Editing a minibinder against a Bacteroidales SMP-30/Gluconolactonase/LRE-like protein

Our target is an SMP-30/Gluconolactonase/LRE-like region domain-containing protein from Bacteroidales, or possibly one domain of it: MNATLLHRCYNRTGEAATWMPGLECLLWVDIDNGILYQYTPDEGTVKEHTFPEMITSVIPWKGHGDEVLLAMKNRFIAYDLEKKTYKTLIEFPCLHPQWRTNDCKASPEGRIWCGVMHCSEHNGNGSLYCVDNDLSLTPVLGQQSIPNGIVWNRKGDRMYYVDSGRRCIEEYAYDYLTGAIYFIRTAVQVPVEYGVPDGMTIDANGLLWVAHWGGFGVYVWSPSTGQLVDKIEVPVPNVASCTFGGKERNRLFITTAVDGLSEAEIQAYPLSGSLFVADVPGVVSGENHYPFIIR

We start from this 86-residue minibinder: MKIIIRIRGGGIEITFDKDDNEVMIKLMELLSEAFREGNIEELEEYLAVAMELYKKIKDPRDKFNLAFMIGRFLRNYLKLVRRKRR

Structure prediction before any mutation:
């Protein structure tokens, strides 16, 4: 299967592709440029929302139709897409300035799981944090490299988690009542020739659809066998995130990045940093964009 | 290594095998079920089992993995006990 250009843009690092079914729009970010993009397929329009700091993730927020949570460098803000106003909801109390959030996802029960990493050094000093429904923020995993994609299976009893620096997808037993996790295995070890795993989504059959930085595609992995099942070819090297979307959720939206490319690579792959799409007929999306829930 | 822990009152016999995650997943399921039902006595018993396993496990990575699980259940257990005391 091959992805095609949907929107020519120049994302330094295009990430956090998120389909909003209630708004019928796709959201994604350009991290370091602090841009939230909003694509509305019915209108064929792309809006830009610009911020004075990085944005690393987008999280739906239950009961707030025009609002989303944005993960910023060291905090979560509630942002109103229509009014273009925001307020801080959660703040990391002591995050050193050389550290930042990375990929974040809400769990089935509405907790936030948030990767934290050093901005430039990835030597086992990253972490995975949890925001509980009462807004309390606690560390859960230490000694991570580049925390990235997170998804849950349909039953909600497994969590899959990418650490890009370790080139792996780990499987955890998950208790959705408490947010407890228990490491089961490295479900997928990514071969060097495929690049590194980054953003991840899941289909209804439990297959993991993983954007591979330096891999020219979205790779489809079976977590039960650890085997590659399929690949969506993307005509640029650095593929950063993907999500199912569209009215019937049968389209795969794919963000890409210019960051890390040499001048020769930019010339060879001039569509780097653009938004791509693949039609995926016969694929049923899993549940991937749970909302955060405050209680 | 196999670890057998017995608790009075009909307790739980758990054989921990370092390479067998099924036992630990089952313990997690028992903790979750007791928490869902609000059964404080069972939850306390299963937490006691988990803490005894933690004391007996020697491999640091296995202790760390178990500690993460225990910490989340203990946090939620304390919240549950505080609500019922009100």
């Amino acid at each position: 299967m091959n992805a095609t250009l949907l929107h020519r843009c120049y994302n330094r690092t295009g990430e956090a592709a998120t389909w909003m079914p209630g708004l019928e729009c796709l959201l994604w970010v350009d991290i370091d440029n602090g841009i939230l993009y909003q694509y509305t397929p019915d209108e064929g329009t792309v809006k830009e929302h610009t911020f004075p700091e990085m944005i690393t993730s987008v999280i739906p927020w239950k009961g707030h139709g025009d609002e989303v949570l944005l993960a910023m460098k060291n905090r979560f803000i509630a942002y109103d897409l229509e009014k273009k106003t925001y307020k801080t909801l959660i703040e990391f109390p002591c995050l050193h300035p050389q550290w930042r959030t990375n990929d974040c996802k809400a769990s089935p029960e509405g907790r936030i799981w948030c990767g934290v990493m050093h901005c430039s050094e990835h030597n086992g000093n990253g972490s995975l944090y949890c925001v509980d429904n009462d807004l309390s923020l606690t560390p859960v995993l230490g000694q991570q490299s580049i925390p990235n994609g997170i998804v849950w299976n349909r039953k909600g009893d497994r969590m899959y988690y990418v650490d890009s620096g370790r080139r792996c997808i780990e499987e955890y037993a998950y208790d959705y009542l408490t947010g407890a996790i228990y490491f089961i295995r490295t479900a997928v070890q990514v071969p060097v020739e495929y690049g590194v795993p980054d953003g991840m989504t899941i289909d209804a059959n439990g297959l993991l659809w993983v954007a591979h930085w330096g891999g020219f595609g979205v790779y489809v992995w079976s977590p039960s066998t650890g085997q590659l099942v399929d690949k969506i070819e993307v005509p640029v090297p650095n593929v950063a995130s993907c999500t199912f979307g569209g009215k019937e959720r049968n389209r795969l939206f794919i963000t890409t990045a210019v960051d890390g490319l040499s001048e020769a690579e930019i010339q060879a792959y001039p569509l780097s940093g653009s938004l791509f799409v693949a039609d995926v007929p016969g694929v049923v999306s899993g549940e991937n964009h749970y909302p955060f829930i405050i209680r | 290594m196999k670890i057998i822990i017995r608790i009075r009152g009909g307790g739980i016999e758990i054989t921990f095998d370092k390479d067998d995650n099924e036992v630990m997943i089952k313990l997690m399921e028992l903790l979750s079920e007791a928490f869902r039902e609000g059964n404080i006595e069972e939850l306390e018993e299963y937490l006691a089992v988990a803490m005894e396993l933690y004391k007996k496990i020697k491999d640091p990575r296995d202790k760390f993995n178990l500690a993460f699980m225990i910490g989340r259940f203990l946090r939620n257990y304390l919240k549950l006990v505080r609500r019922k005391r009100r």

The binder sets helices 1 and 3 against a patch of target strands and loops. The stretch from A173 to I184 offers nonpolar surface and exposed backbone, and the site carries the acidic groups of D132, D134 and D175. Every residue we meet numbered above 100 is the target's, and the rest are the binder's.

All structures and binding verdicts here come from computation rather than experiment. A script makes each variant by editing the best design so far, which we call the incumbent.

1. We begin with F35->I, N65->P and L66->F. F35 rests on L177 and T178, N65 lies against Y182 and hydrogen-bonds to the F183 backbone, and L66 grazes Y182. Predicted binding is essentially unchanged, so the starting design stays. P65 gives up the hydrogen bond and meets L141, I35 only brushes T178, and F66 has no lasting partner. Gains elsewhere, including a salt bridge from R75 to D134, may compensate.

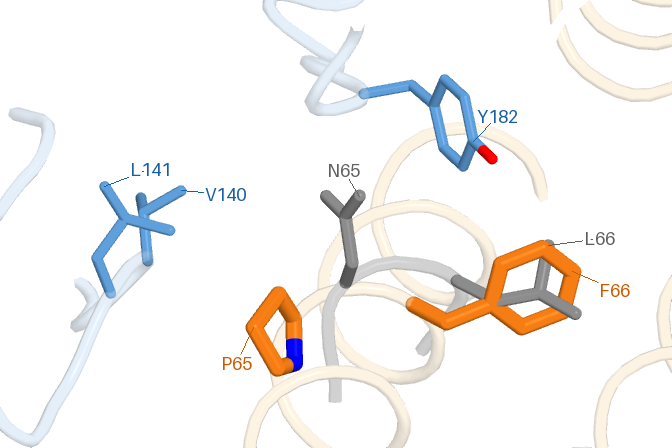
N65->P and L66->F near target V140, L141 and Y182, with the old binder laid onto the new pose, old side chains in gray, new ones in orange and target residues in blue. Dashes in these pictures mark polar contacts in a single prediction; the text follows the consensus of the predictions, so the two can differ.

2. Next come S32->D, L66->Y and F68->Y. S32 hydrogen-bonds to D175, L66 skims Y182, and F68 leans on L141. Computed binding goes down sharply, and the binder can no longer be placed reliably. Repulsion between D32 and the target's D175 is a plausible cause, although the tyrosines may contribute.

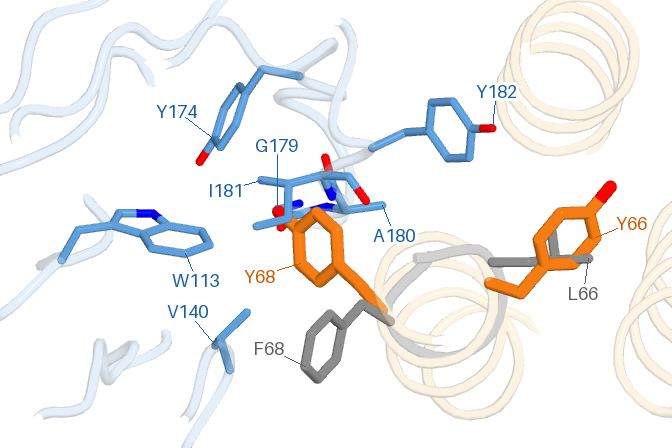
F68->Y and L66->Y, laid onto the earlier design's pose, near target V140, A180, I181 and Y182.

3. Now consider F35->W, L66->Q and N76->S. F35 covers L177 and T178, L66 sits at the edge of Y182, and N76 touches T178 and bonds to its backbone. This variant underperforms in silico. W35 keeps the loop contacts and Q66 settles against Y182, but S76 hardly reaches T178. Serine may simply be too short to make asparagine's hydrogen bond.

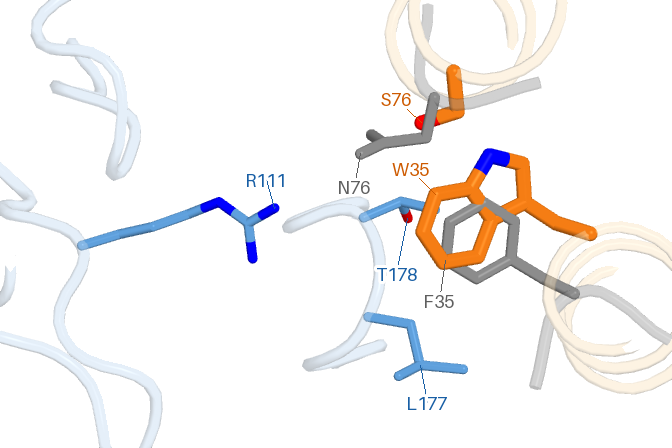
F35->W and N76->S beside target R111, L177 and T178.

4. This variant combines S32->N, R72->K and N76->W. S32 bonds to D175 and N76 to the T178 backbone. R72 bonds to that backbone too, while pairing with D132 and lying over G179 and A180, close to the like-charged R111. The combination is predicted to destabilize the complex severely, leaving no trustworthy arrangement. Lysine keeps the charge but may lack arginine's reach and hydrogen-bonding spread, and tryptophan may crowd the loop.

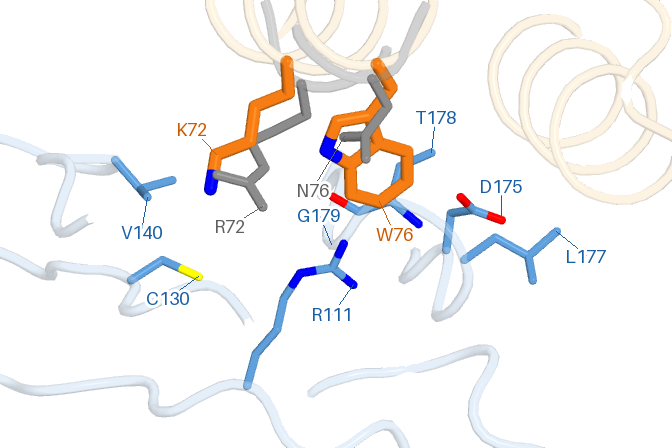
R72->K and N76->W, laid onto the earlier design's pose, near target R111, C130, T178 and G179.

5. We turn to N21->L, M28->F and F35->L. N21 touches Y182 and bonds to the I184 backbone, M28 lies across A173, Y174, D175 and A180, and F35 meets L177 and T178. Computed binding holds about level, and the incumbent stands. F28 extends the packing to I181 and Y182, but L21 loses its hydrogen bond, L35 leaves T178, and binder N65 releases F183. These changes may cancel out.

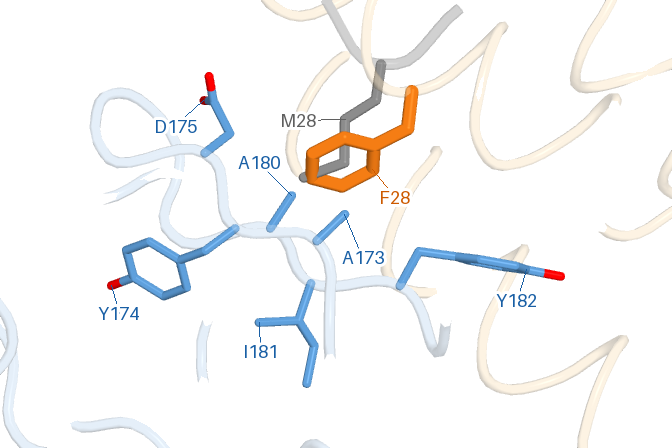
M28->F among target A173, Y174, D175, A180, I181 and Y182.

6. Here M24->G accompanies M28->F. M24 rests on Y182, and M28 spans A173 to D175 and A180. Predicted binding is improved, and both edits enter the new incumbent. F28 again reaches I181 and Y182, G24 scarcely touches Y182, and binder I25 now packs against it. Why the difference from variant 5? Glycine may make room for the ring, or keeping N21 may preserve useful backbone bonding. Neither edit is tested alone.

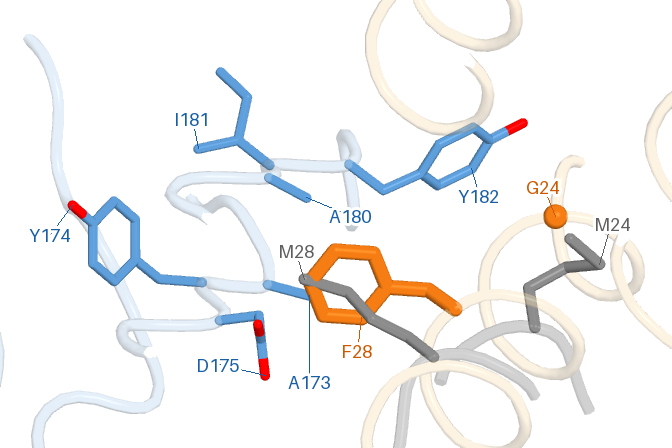
M28->F and M24->G with target A173 to D175 and A180 to Y182.

7. On this design we try F28->W, R36->V and R72->L. F28 covers the patch around A173 and A180, R36 brushes L177, and R72 links D132 with the T178 backbone. The variant underperforms badly in silico, with no dependable binding geometry. Leucine can make none of arginine's polar interactions, and tryptophan may be too large for the patch. Either could account for the drop.

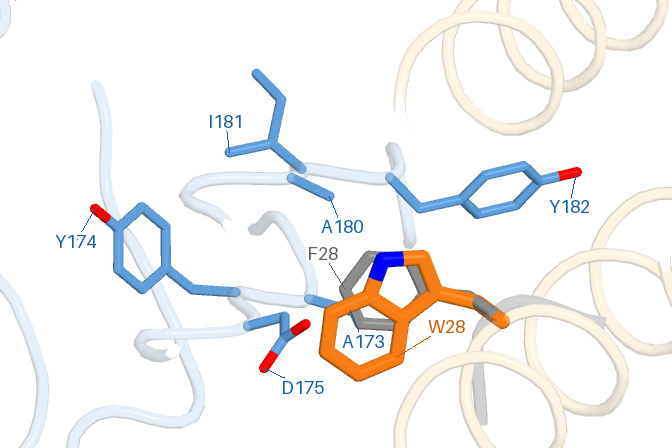
F28->W beside target A173, D175, A180 and Y182.

8. The next edits are I25->A and F35->L. I25 contacts Y182 and I184, while F35 contacts L177 and T178. Predicted binding is effectively the same, so neither is kept. A25 still meets Y182 and L35 still meets L177, which suggests that their lost contacts with I184 and T178 matter little.

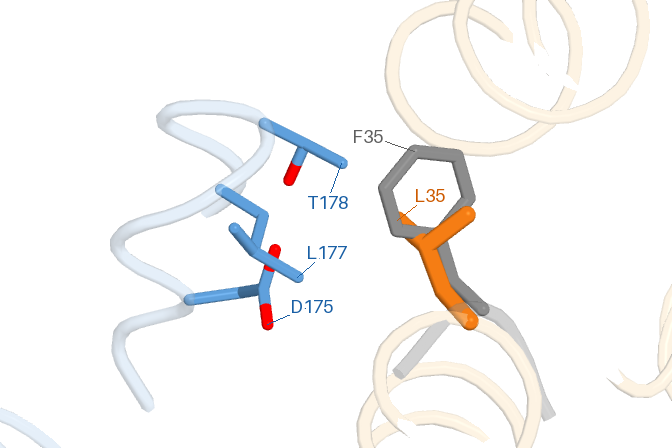
F35->L near target D175, L177 and T178.

9. Now we take F28->H, F64->S and F68->G. F28 sits on A173 to D175 and A180 to Y182, F64 on V140, and F68 on V140, A180 and I181. Computed binding goes up, and this variant becomes the incumbent. H28 retains the ring's packing and adds a hydrogen bond to the A180 backbone. S64 bonds to the G142 backbone, G68 only grazes V140, and binder S32 now touches D175 without bonding to it. Pairing with exposed backbone may be worth more here than aromatic bulk, though we cannot apportion the credit.

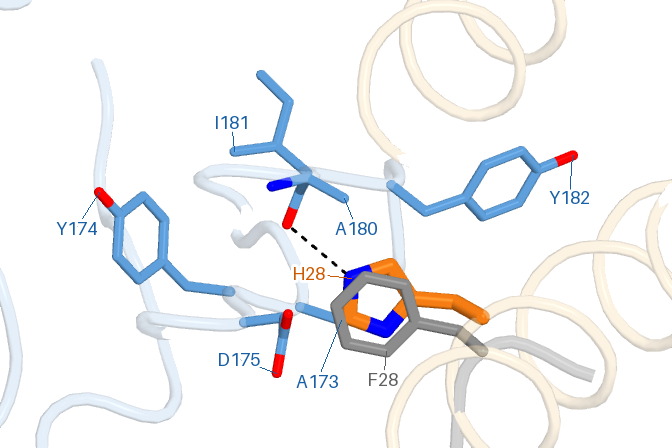
F28->H among target A173, Y174, D175, A180, I181 and Y182.

10. Consider R36->K with Y54->A. R36 leans on L177, while Y54, on helix 2, has no persistent contact with the target. There is no real change in predicted binding, and the incumbent remains. K36 still rests on L177, presumably because lysine offers a similar aliphatic stem, and A54 stays out of the interface. Binder R75 loses its salt bridge to D134 at no evident cost.

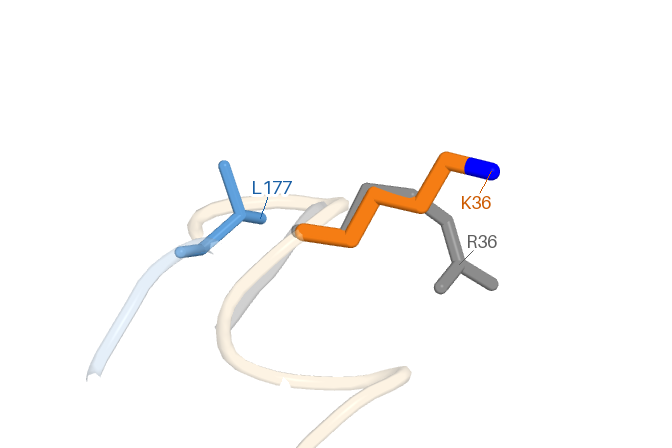
R36->K next to target L177.

11. This time the edits are I25->L, H28->D and R72->Y. I25 lies on Y182 and I184, and H28 covers its patch and bonds to A180. R72 pairs with D132, bonds to T138 and the T178 backbone, and fits against C130, V140, G179 and A180. Predicted binding is greatly reduced, and no credible complex emerges. Aspartate probably suffers from losing the ring and from nearby D175, while tyrosine cannot replace the salt bridge.

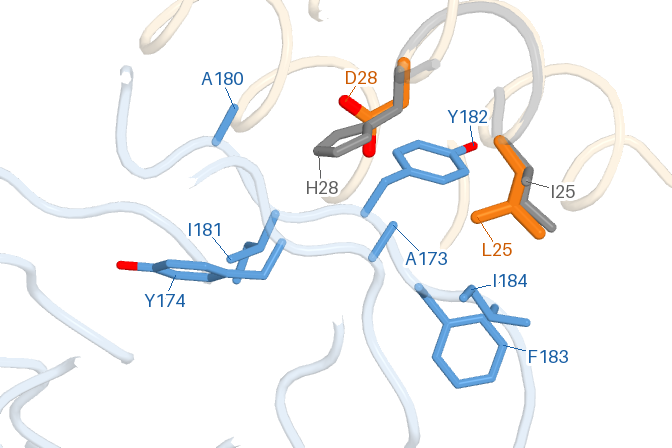
H28->D and I25->L, laid onto the earlier design's pose, near target A173, A180, Y182 and I184.

12. I25->L returns, with D17->G and F35->Y. D17 is a loop residue with no regular target partner, I25 touches Y182 and I184, and F35 touches L177 and T178. The variant roughly ties in silico and is not adopted. L25 and Y35 keep those partners and G17 gains none, although binder N21 loses its bond to I184. Leucine therefore seems an unlikely cause of the drop in variant 11.

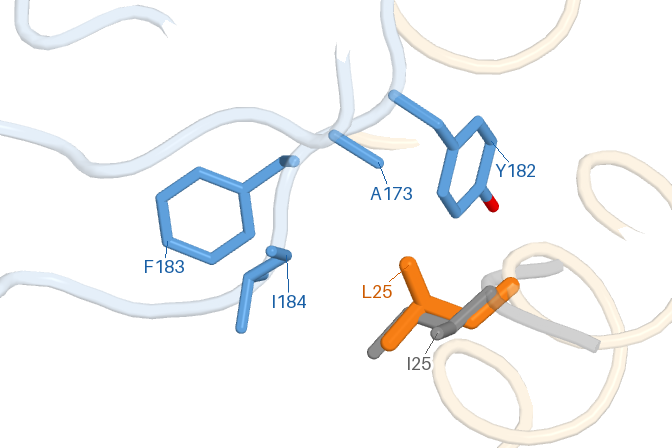
I25->L beside target A173, Y182, F183 and I184.

13. Next we pair S32->A with P60->E. S32 sits against D175 and P60 against Q143. These edits are predicted to destabilize the complex. A32 still touches D175, whereas E60 finds no stable partner. Losing the Q143 contact may be responsible, as may removing a hydroxyl beside D175; the contacts do not settle it.

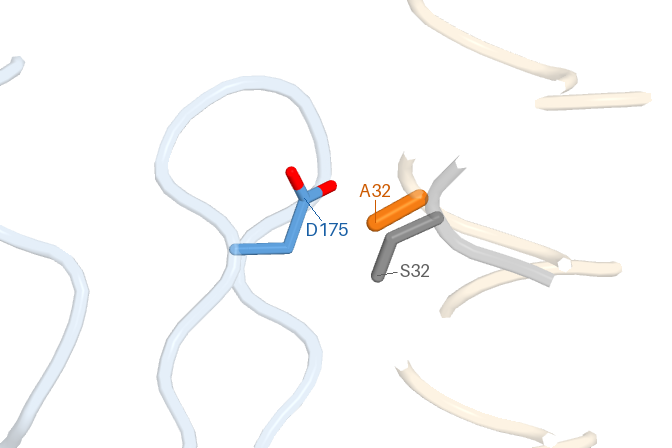
S32->A next to target D175.

14. Here we have G24->I, P60->M and F73->Y. G24 just skims Y182, P60 meets Q143, and F73 lies on D175, T178 and A180. Computed binding falls steeply. Locally the edits look attractive: I24 packs against Y182 and Y73 hydrogen-bonds to D175, although M60 hardly reaches Q143. But binder H28 loses its bond to A180 and its contacts with Y174 and D175. The added bulk may push the histidine out of place.

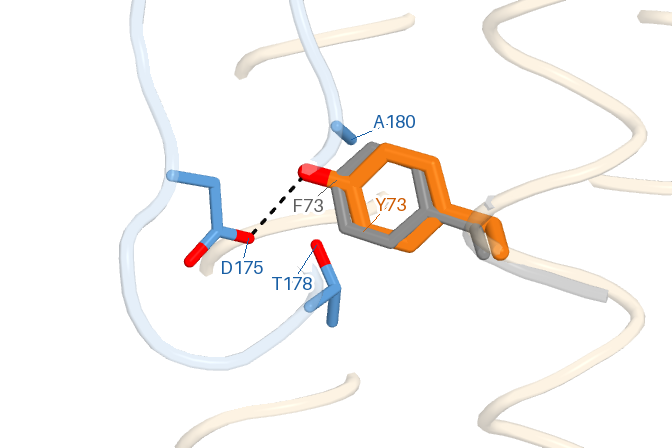
F73->Y with target D175, T178 and A180.

15. Now take N21->H, P60->I and R75->H. N21 bonds to the I184 backbone, P60 touches Q143, and R75 pairs with D132 and D134 and bonds to S136. Predicted binding is about unchanged, and the incumbent stays. H21 keeps the backbone bond and adds packing on F183 and I184, I60 keeps Q143, and H75 only hydrogen-bonds to D132. Either those salt bridges are dispensable or the new packing may offset their loss.

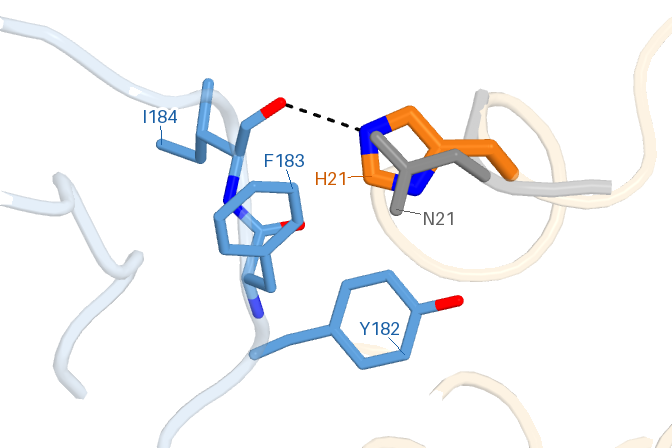
N21->H beside target Y182, F183 and I184.

The best design overall is variant 9, which far outperforms the start in silico. Relative to that start it carries M24->G, M28->H (by way of F), F64->S and F68->G: MKIIIRIRGGGIEITFDKDDNEVGIKLHELLSEAFREGNIEELEEYLAVAMELYKKIKDPRDKSNLAGMIGRFLRNYLKLVRRKRR

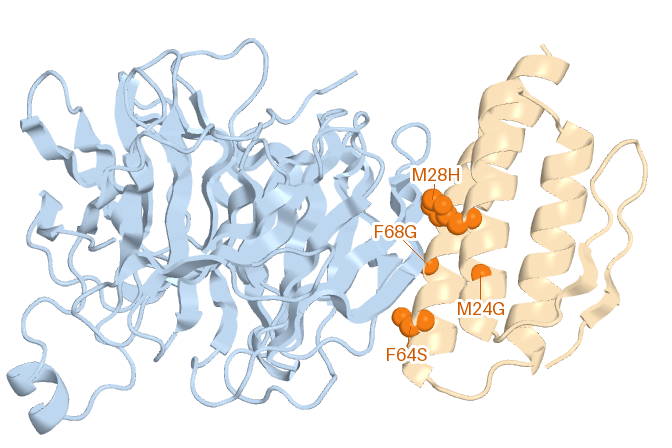
The whole final complex, with the target in pale blue, the binder in pale orange and side chains that differ from the start as orange spheres.

So what does this target want? Edits always come in groups here, so the answers are inferences. On binder helix 1, the predictions favor a modest ring at position 28, especially a histidine that can bond to the A180 backbone, with glycine nearby at 24. They favor keeping serine at 32 beside D175. Position 25 accepts A, I or L against Y182, position 35 accepts F, I, L or Y by the L177 loop, and either N or H at 21 can bond to the I184 backbone.

On helix 3, the predictions favor arginine at 72, bridging D132 and the T178 backbone, supported by F73 and N76. They also favor small residues at 64 and 68, with S64 bonding to G142, and a nonpolar P or I at 60 against Q143. They disfavor variants that replace R72, put acidic residues at 28, 32 or 60, or add bulk at 24, 73 or 76, as well as the variant with tryptophan at 28.